Nanobody mutations against DinB

The target is damage-inducible protein DinB from Acidobacteriota: MSLTPNQAKVIADYTLTDYEHERAPTKRVISAVPAGQESYAPSAKCMKSLDLAWHLASSELFFLNGVCSGQFSSGESKRPDHIRNAQDVLAWYEENLPPAVARARQLSAEQLAQVIDFFGMMQLPGVVYLTLMVKHSAHHRGQLSAYLRPMGAKVPGIYGPSGDTQ

The starting nanobody, numbered sequentially along its chain: QVQLQESGGGLVQAGGSLRLSCAASGSIISDNINGWYRQAPGKEREFVATIIPFGMTFYADSVKGRFTISRDNAKNTVYLQMNSLKPEDTAVYYCAVAIGSKSVKEEDYQYWGQGTQVTVSS

This is the structural model for those sequences.
């Protein structure tokens, strides 16, 4: 896939504006994880709730940093020892994501169109990884939302009311 | 010192299944690059499967649809489910981990297991 710089910039402007609207639902779902439920998973094959919340939050920074720097590497998403509950994840999210988004908005059209390697497995324009970030977050937010009721929490609205907000 | 331990190899008849496990000392499996490679007698070691940060998976064409890589972060373990085994799958299977890597190329893996023998009889 290739894009002109103008095409890449238009897509990036839309995607980053759309992403800002996604942050509030993401925060609502993370904040709904009850204290004491950090180890919940619906089965042994599923991520634990705190690890899933961390995965959701940290992947956004991973994609933003990769696009801004022009390269992706492993080992940046390990949950820090001080992140012990949903409130710690939220505090980290609020501290780290706004500056990363601001940096992404400053990328040139040429940088956004530049093809970036992803672990040798795919090569896409930088802006396309921003679109993958949004899709990845929506997927995992949906996954975490499904954990909430079994954990004894109400499911917040995402793009409209849930069964618990009506 | 990171150590990798493979298990689950053995003798199986064609059409059968095996599940290989690779347990790591320390928490190096999650959010890193985990791979499976294999080496048949007289052949070069070849790529089988990889799982990269955030759960994306990739497979060699020869195993697509038959093999599934997965991991269990709580157990610090990566798996290779091998179904519909063929005699051509006979090899020593190695797990590997790359930390801080920008690619999934074989030379980028820093840690390798000792290997487990898989033998598929006709």
């Amino acid at each position: 896939m290739s894009l002109t710089p103008n095409q890449a910039k238009v897509i990036a402007d839309y995607t980053l504006t759309d992403y800002e609207h996604e942050r509030a639902p993401t925060k609502r779902v993370i904040s709904a994880v009850p204290a004491g439920q950090e180890s919940y998973a619906p089965s042994a094959k599923c991520m634990k709730s705190l690890d899933l919340a961390w995965h959701l939050a940290s992947s956004e920074l991973f994609f933003l940093n990769g696009v801004c720097s022009g390269q992706f590497s492993s080992g940046e998403s390990k949950r820090p020892d001080h992140i012990r509950n949903a409130q710690d994840v939220l505090a980290w999210y609020e501290e780290n994501l706004p500056p990363a988004v601001a940096r992404a908005r400053q990328l040139s059209a040429e940088q956004l169109a530049q093809v970036i390697d992803f672990f040798g497995m795919m090569q896409l324009p930088g802006v396309v990884y921003l679109t993958l970030m949004v899709k990845h977050s929506a997927h995992h937010r949906g996954q975490l939302s499904a954990y909430l009721r079994p954990m004894g929490a109400k499911v917040p609205g995402i793009y409209g009311p849930s069964g618990d907000t009506q | 010192q990171v150590q990798l331990q493979e298990s689950g190899g053995g003798l199986v008849q064609a059409g059968g299944s095996l599940r290989l496990s690779c347990a790591a000392s320390g928490s190096i499996i999650s959010d890193n690059i985990n791979g499976w490679y294999r080496q048949a007698p007289g052949k070069e070691r070849e790529f089988v499967a990889t799982i990269i940060p955030f759960g994306m998976t990739f497979y060699a064409d020869s195993v697509k649809g038959r093999f599934t890589i997965s991991r269990d972060n709580a157990k610090n373990t990566v798996y290779l489910q091998m179904n519909s085994l063929k005699p051509e799958d006979t090899a020593v299977y190695y797990c590997a981990v790359a930390i801080g890597s920008k690619s999934v190329k074989e030379e980028d893996y820093q840690y390798w297991g000792q290997g487990t023998q898989v033998t598929v009889s006709s």

All structures here are modeled, so every effect on binding is a prediction, not a measurement.

1. Q: What do N32V in the nanobody's CDR1 and S101T in its CDR3 do? A: The variant is predicted to bind worse, and the starting design remains the incumbent. Asn32 only grazes target Ser74 and Gly75, while Ser101 hydrogen-bonds to Ser74 through its backbone. Two beta-branched replacements might disturb these loops, but the variant has no reliable model to show it.

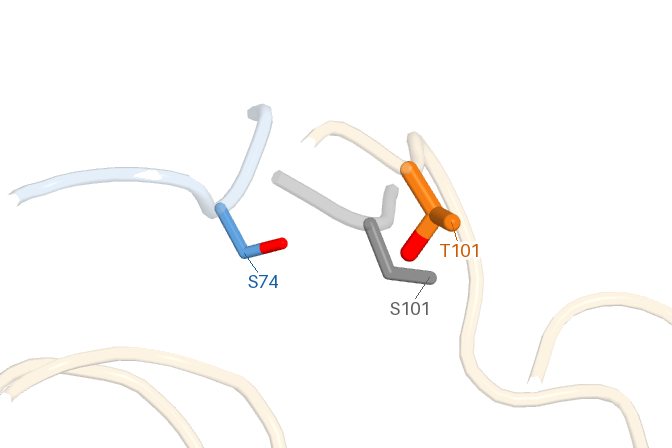
S101T beside target Ser74, with the old side chain gray, the new one orange and target residues blue. Throughout, dashed lines are the polar contacts of just the one model drawn; the text follows the consensus of the predictions, so the two can differ.

2. Q: How do I99H and G100Y in CDR3 fare? A: They are predicted to destabilize the complex greatly and are dropped. Ile99 lies at the fringe of target Ser74, to which the Gly100 backbone hydrogen-bonds. Two rings may be awkward here, though the new pose is too uncertain to tell.

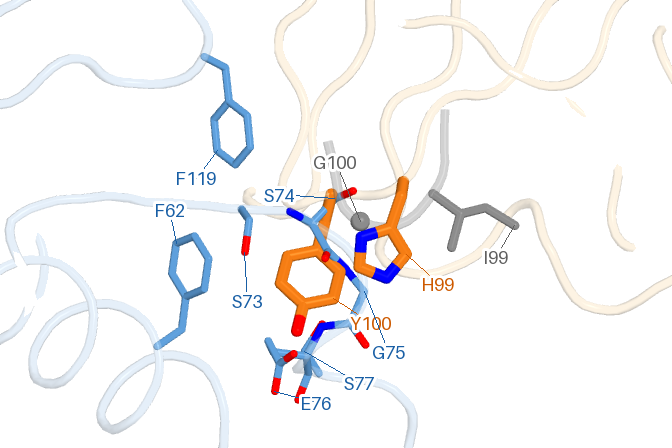
G100Y and I99H, laid onto the incumbent's pose, with target Phe62, Ser73 to Ser77 and Phe119.

3. Q: What follows from I52V and M56F in CDR2? A: This variant is predicted to bind better and becomes the incumbent. Val52 keeps isoleucine's contacts with target Phe118 and Phe119. Where Met56 met only Phe118, Phe56 also reaches target Phe63, Leu132 and His136. Binder Phe58 gains target Met122, while binder Ile33 loses Ser74. The new ring plausibly fills a hydrophobic patch, although neither mutation is tested alone.

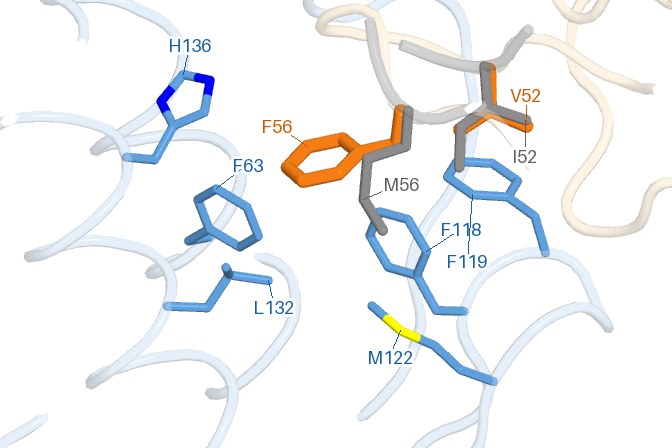
M56F and I52V with target Phe63, Phe118, Phe119, Leu132 and His136.

4. Q: What about adding hydroxyls with F54Y in CDR2 and V104S in CDR3? A: The pair is predicted to stabilize the complex and is carried forward. Tyr54 preserves the ring's packing against target His55, Ser58, Ser59, Phe62 and Ser77, and adds hydrogen bonds to Ser58, including its backbone. Ser104 retains valine's backbone bond to target Phe119 and contact with Met121, adding another bond to the Phe119 backbone. Either hydroxyl could contribute.

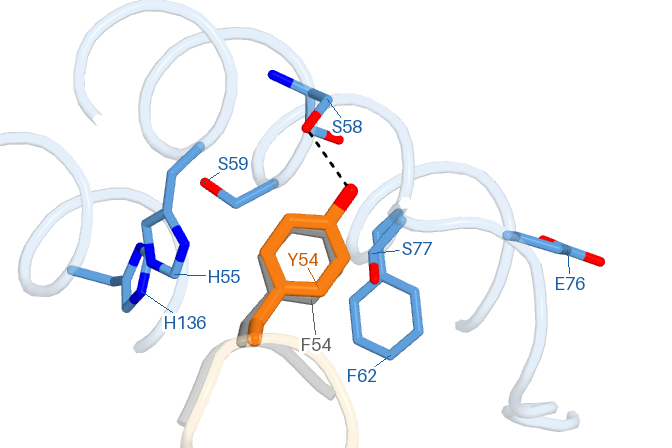
F54Y with target His55, Ser58, Ser59, Phe62 and Ser77.

5. Q: What happens with D31T in CDR1 and the reversion S104V? A: The variant is predicted to bind worse, so the incumbent stays. Asp31 hydrogen-bonds along the target loop of Gly75, Glu76 and Ser77, which Thr31 merely brushes. Val104, lacking a hydroxyl, gives up the extra bond to target Phe119. Either loss might matter.

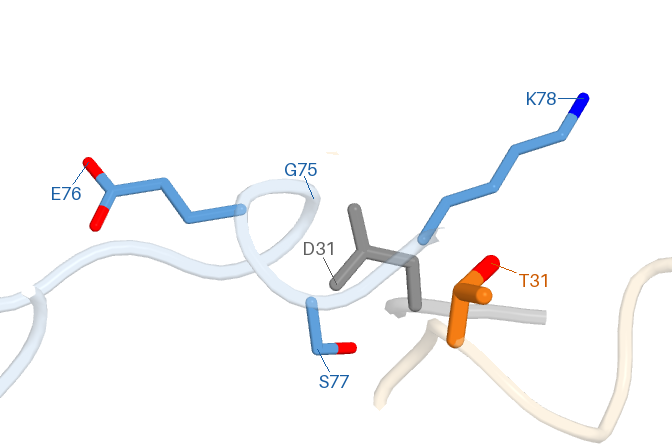
D31T with target Gly75, Glu76, Ser77 and Lys78.

6. Q: How does CDR2 respond to the reversions V52I and Y54F? A: These are predicted to destabilize the complex and are not kept. Ile52 touches the same target phenylalanines as valine, but Phe54 cannot hydrogen-bond to target Ser58, and binder Phe56 loses target Leu132. The missing hydroxyl and a subtly altered fit are both possible causes.

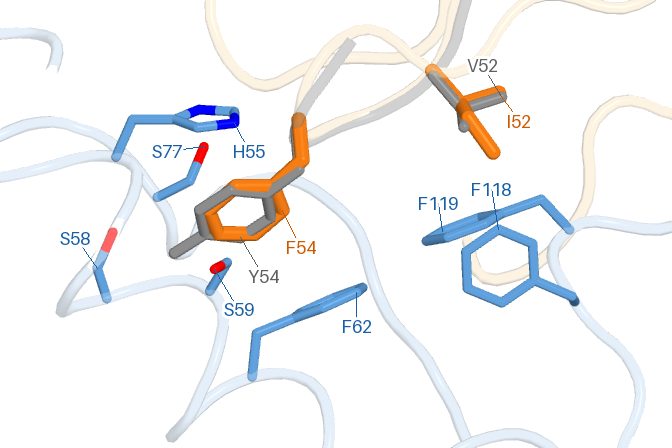
Y54F and V52I with target His55, Ser58, Phe62, Phe118 and Phe119.

7. Q: What comes of N32L with Y54E? A: The variant is predicted to bind worse and is set aside. Leu32, like asparagine, stays peripheral. Glu54 trades the target Ser58 bonds for bonds to His55, Ser77 and His136. Elsewhere, binder Ile33, Pro53 and Gly100 gain contacts, but Asp31 loses a bond to target Ser77 and Ser101 loses its bonds to Ser74. Placing a charge against target Phe62 may also cost something.

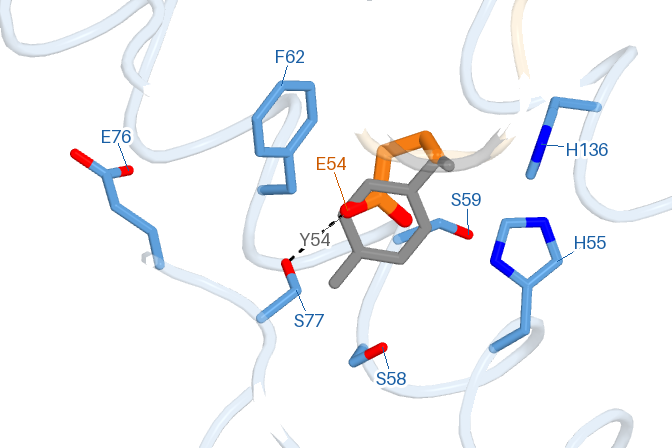
Y54E with target His55, Ser58, Phe62, Ser77 and His136.

8. Q: What is the effect of D31G in CDR1 and S103T in CDR3? A: Predicted binding is about the same, and the incumbent holds. Gly31 forfeits aspartate's bonds to target Gly75 through Ser77, while Thr103 rests against target Gly120, which serine only skims. Either the changes offset each other or the Asp31 bonds matter less than they appear to.

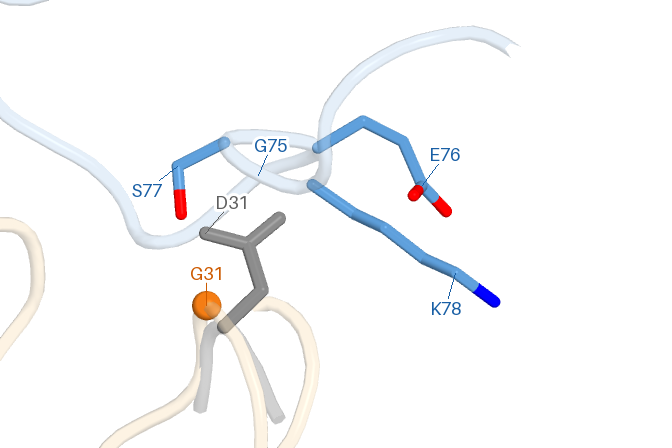
D31G with target Gly75, Glu76, Ser77 and Lys78.

9. Q: How does moving bulk within CDR2, through V52W and F58V, turn out? A: The variant is predicted to bind far worse and is discarded. Val52 sits against target Phe118 and Phe119, and Phe58 covers Phe118, Met121 and Met122. No dependable pose emerges, but tryptophan could crowd the first site while valine leaves the second underfilled.

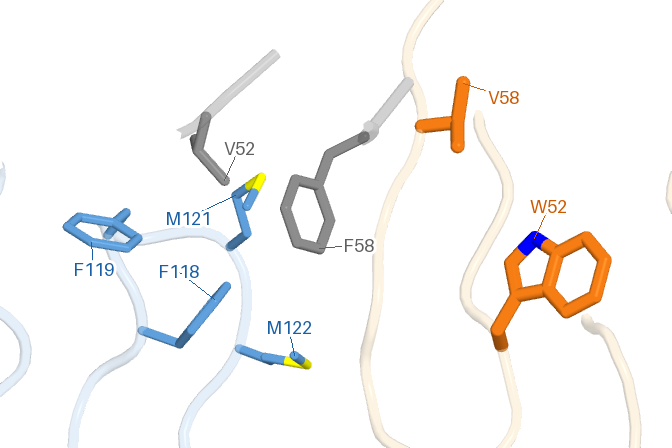
F58V and V52W with target Phe118, Phe119, Met121 and Met122.

10. Q: What do F58Y in CDR2 and K102L in CDR3 bring? A: They are predicted to destabilize the complex severely, leaving the incumbent in place. Phe58 faces nonpolar target side chains that may not suit a hydroxyl. Lys102 lies against target Gln71 and Ser73 and hydrogen-bonds to Gln71, which leucine's side chain cannot do. With the new pose uncertain, both explanations are inferences.

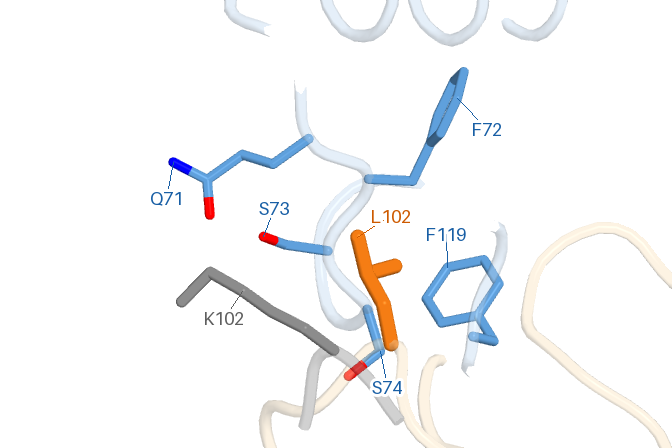
K102L, laid onto the incumbent's pose, with target Gln71, Phe72 and Ser73.

11. Q: What results from Y54Q together with S104G? A: The complex is predicted to be about as stable, so nothing is adopted. Gln54 still contacts target His55, Ser59 and Phe62, and bonds to His55 and Ser77 instead of Ser58. Gly104 keeps the backbone bond to target Phe119 but loses the extra bond and Met121, while binder Lys105 gains target Gly120. A long, neutral polar side chain can apparently stand in for tyrosine here.

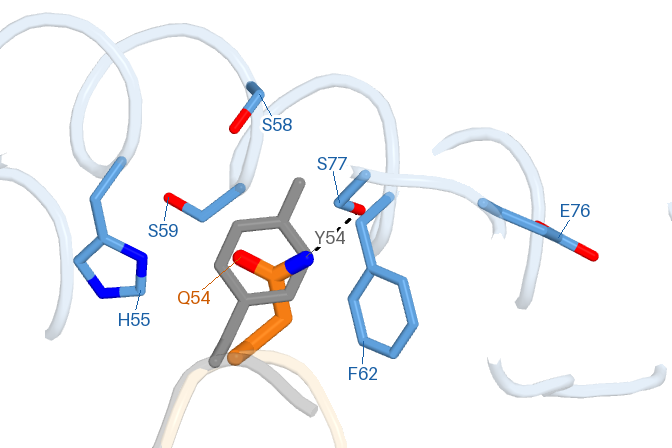
Y54Q with target His55, Ser58, Ser59, Phe62 and Ser77.

12. Q: What if G100K and K102T shift the lysine along CDR3? A: The variant is predicted to bind better and takes over as incumbent. Lys100 keeps glycine's backbone bond to target Ser74. Thr102 still lies against target Gln71 and Ser73 but loses the Gln71 hydrogen bond. The contacts do not explain the gain.

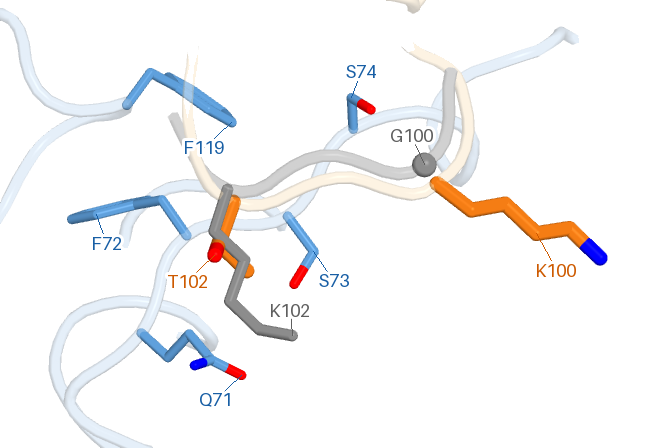
K102T and G100K with target Gln71, Ser73 and Ser74.

13. Q: How do Y54S and S104L compare with the incumbent? A: This variant is predicted to bind much worse and is dropped, with no trustworthy pose. Serine is probably too short to span the target surface from His55 to Phe62 as Tyr54 does. Leucine removes the Ser104 hydroxyl and adds bulk beside target Phe119 and Met121.

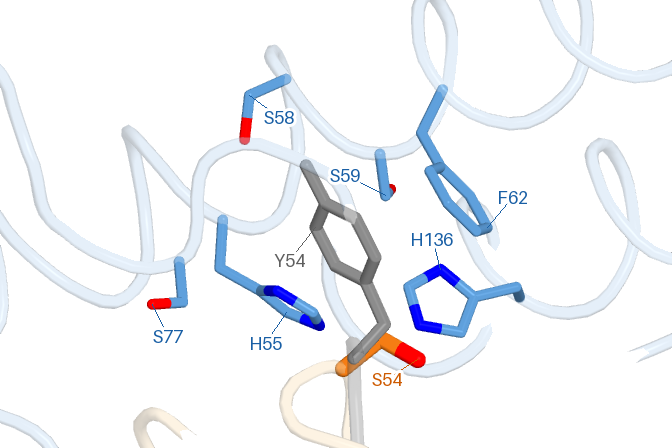
Y54S with target His55, Ser58, Ser59, Phe62 and Ser77.

14. Q: What does Y54F do alongside T102M? A: The combination is predicted to destabilize the complex, and the incumbent remains. Phe54 keeps the ring contacts but loses the bonds to target Ser58. Met102 touches target Gln71 and Ser73 as threonine does, but offers these polar neighbors a largely nonpolar side chain.

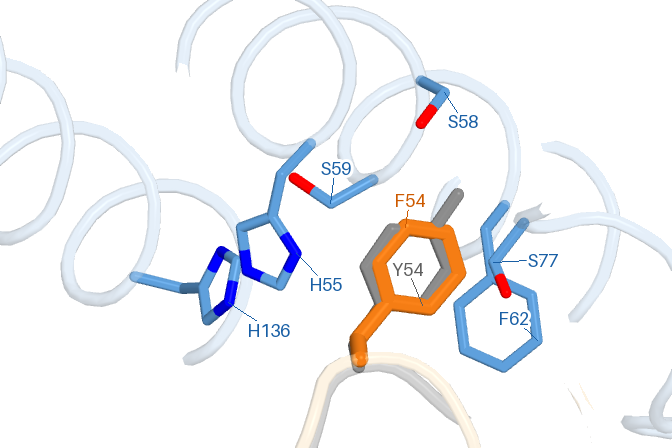
Y54F with target His55, Ser58, Ser59, Phe62 and Ser77.

15. Q: Where do Y54T and K100L lead? A: The variant is predicted to bind far worse and is not retained. Its pose is unresolved, but threonine, like serine, probably lacks the reach of Tyr54. Lys100 bonds to target Ser74 through its backbone, which leucine could also do, so that contact says little about the second mutation.

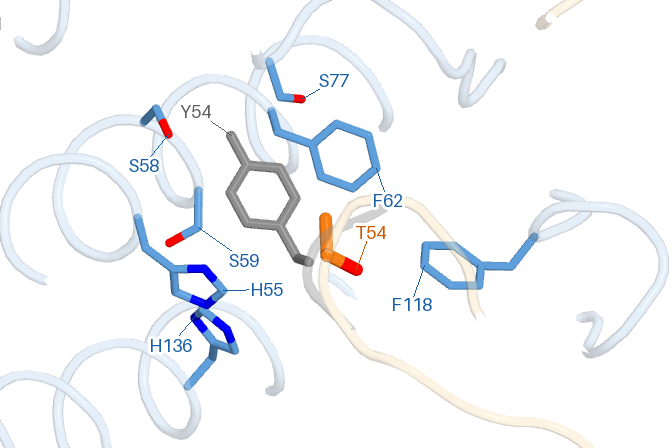
Y54T, laid onto the incumbent's pose, with target His55, Ser58, Ser59 and Phe62.

16. Q: What happens with T50R in CDR2 and T102I in CDR3? A: They are predicted to destabilize the complex strongly and are discarded. Arg50 touches target Met121 and Ile102 touches Gln71 and Ser73, just as the threonines do. The contacts show no cause, though a large charged group beside methionine and a hydrocarbon beside polar residues may both be mismatches.

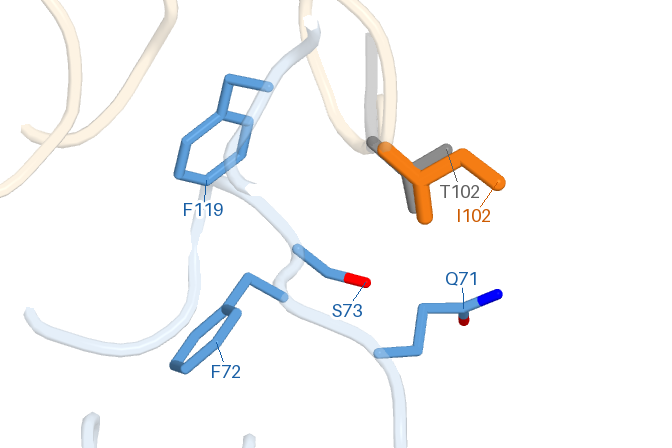
T102I with target Gln71, Phe72, Ser73 and Phe119.

17. Q: How does Y54F fare with T102Q? A: The variant is predicted to bind about as well as the incumbent, which stays. Phe54 again lacks the target Ser58 bonds, while Gln102 keeps threonine's contacts and adds a hydrogen bond to target Ser73. Variant 14 differs only in having Met102, so glutamine appears to suit this spot better, perhaps through that bond.

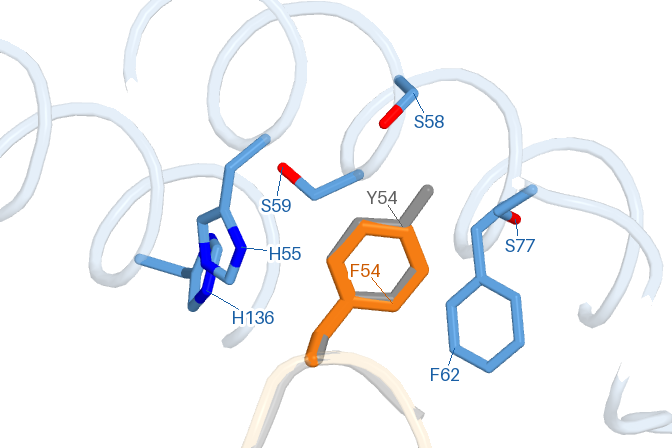
Y54F with target His55, Ser58, Ser59, Phe62 and Ser77.

The best design is variant 12, carrying I52V, F54Y, M56F, G100K, K102T and V104S. It has a confidently modeled interface and is predicted to bind far better than the start: QVQLQESGGGLVQAGGSLRLSCAASGSIISDNINGWYRQAPGKEREFVATIVPYGFTFYADSVKGRFTISRDNAKNTVYLQMNSLKPEDTAVYYCAVAIKSTSSKEEDYQYWGQGTQVTVSS

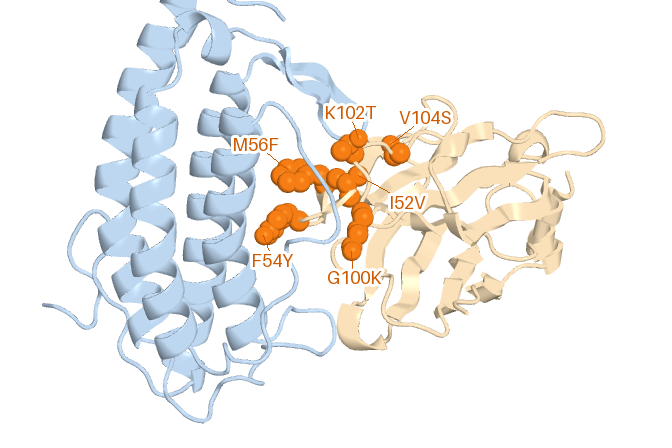
The whole final complex, with the target pale blue, the binder pale orange and side chains that differ from the start as orange spheres.

Against DinB, the predictions favor a hydrophobic CDR2: compact valine at binder position 52 against target Phe118 and Phe119, phenylalanine at 56 reaching Phe63, Leu132 and His136, and phenylalanine at 58 over Met121 and Met122. Binder position 54 suits a long, neutral side chain able to hydrogen-bond, such as tyrosine or glutamine.

In CDR3, they favor backbone bonds from positions 100 and 101 to target Ser74 and from 104 to Phe119, with lysine at 100, polar threonine or glutamine at 102 and a small residue such as serine at 104. Asp31 in CDR1 appears less essential.

Since the mutations come in pairs, the warnings are tentative. The predictions disfavor short or acidic side chains at binder position 54, nonpolar ones at 102, bulky ones at 50, 52 and 104, tyrosine or leucine at 100, and valine or tyrosine at 58.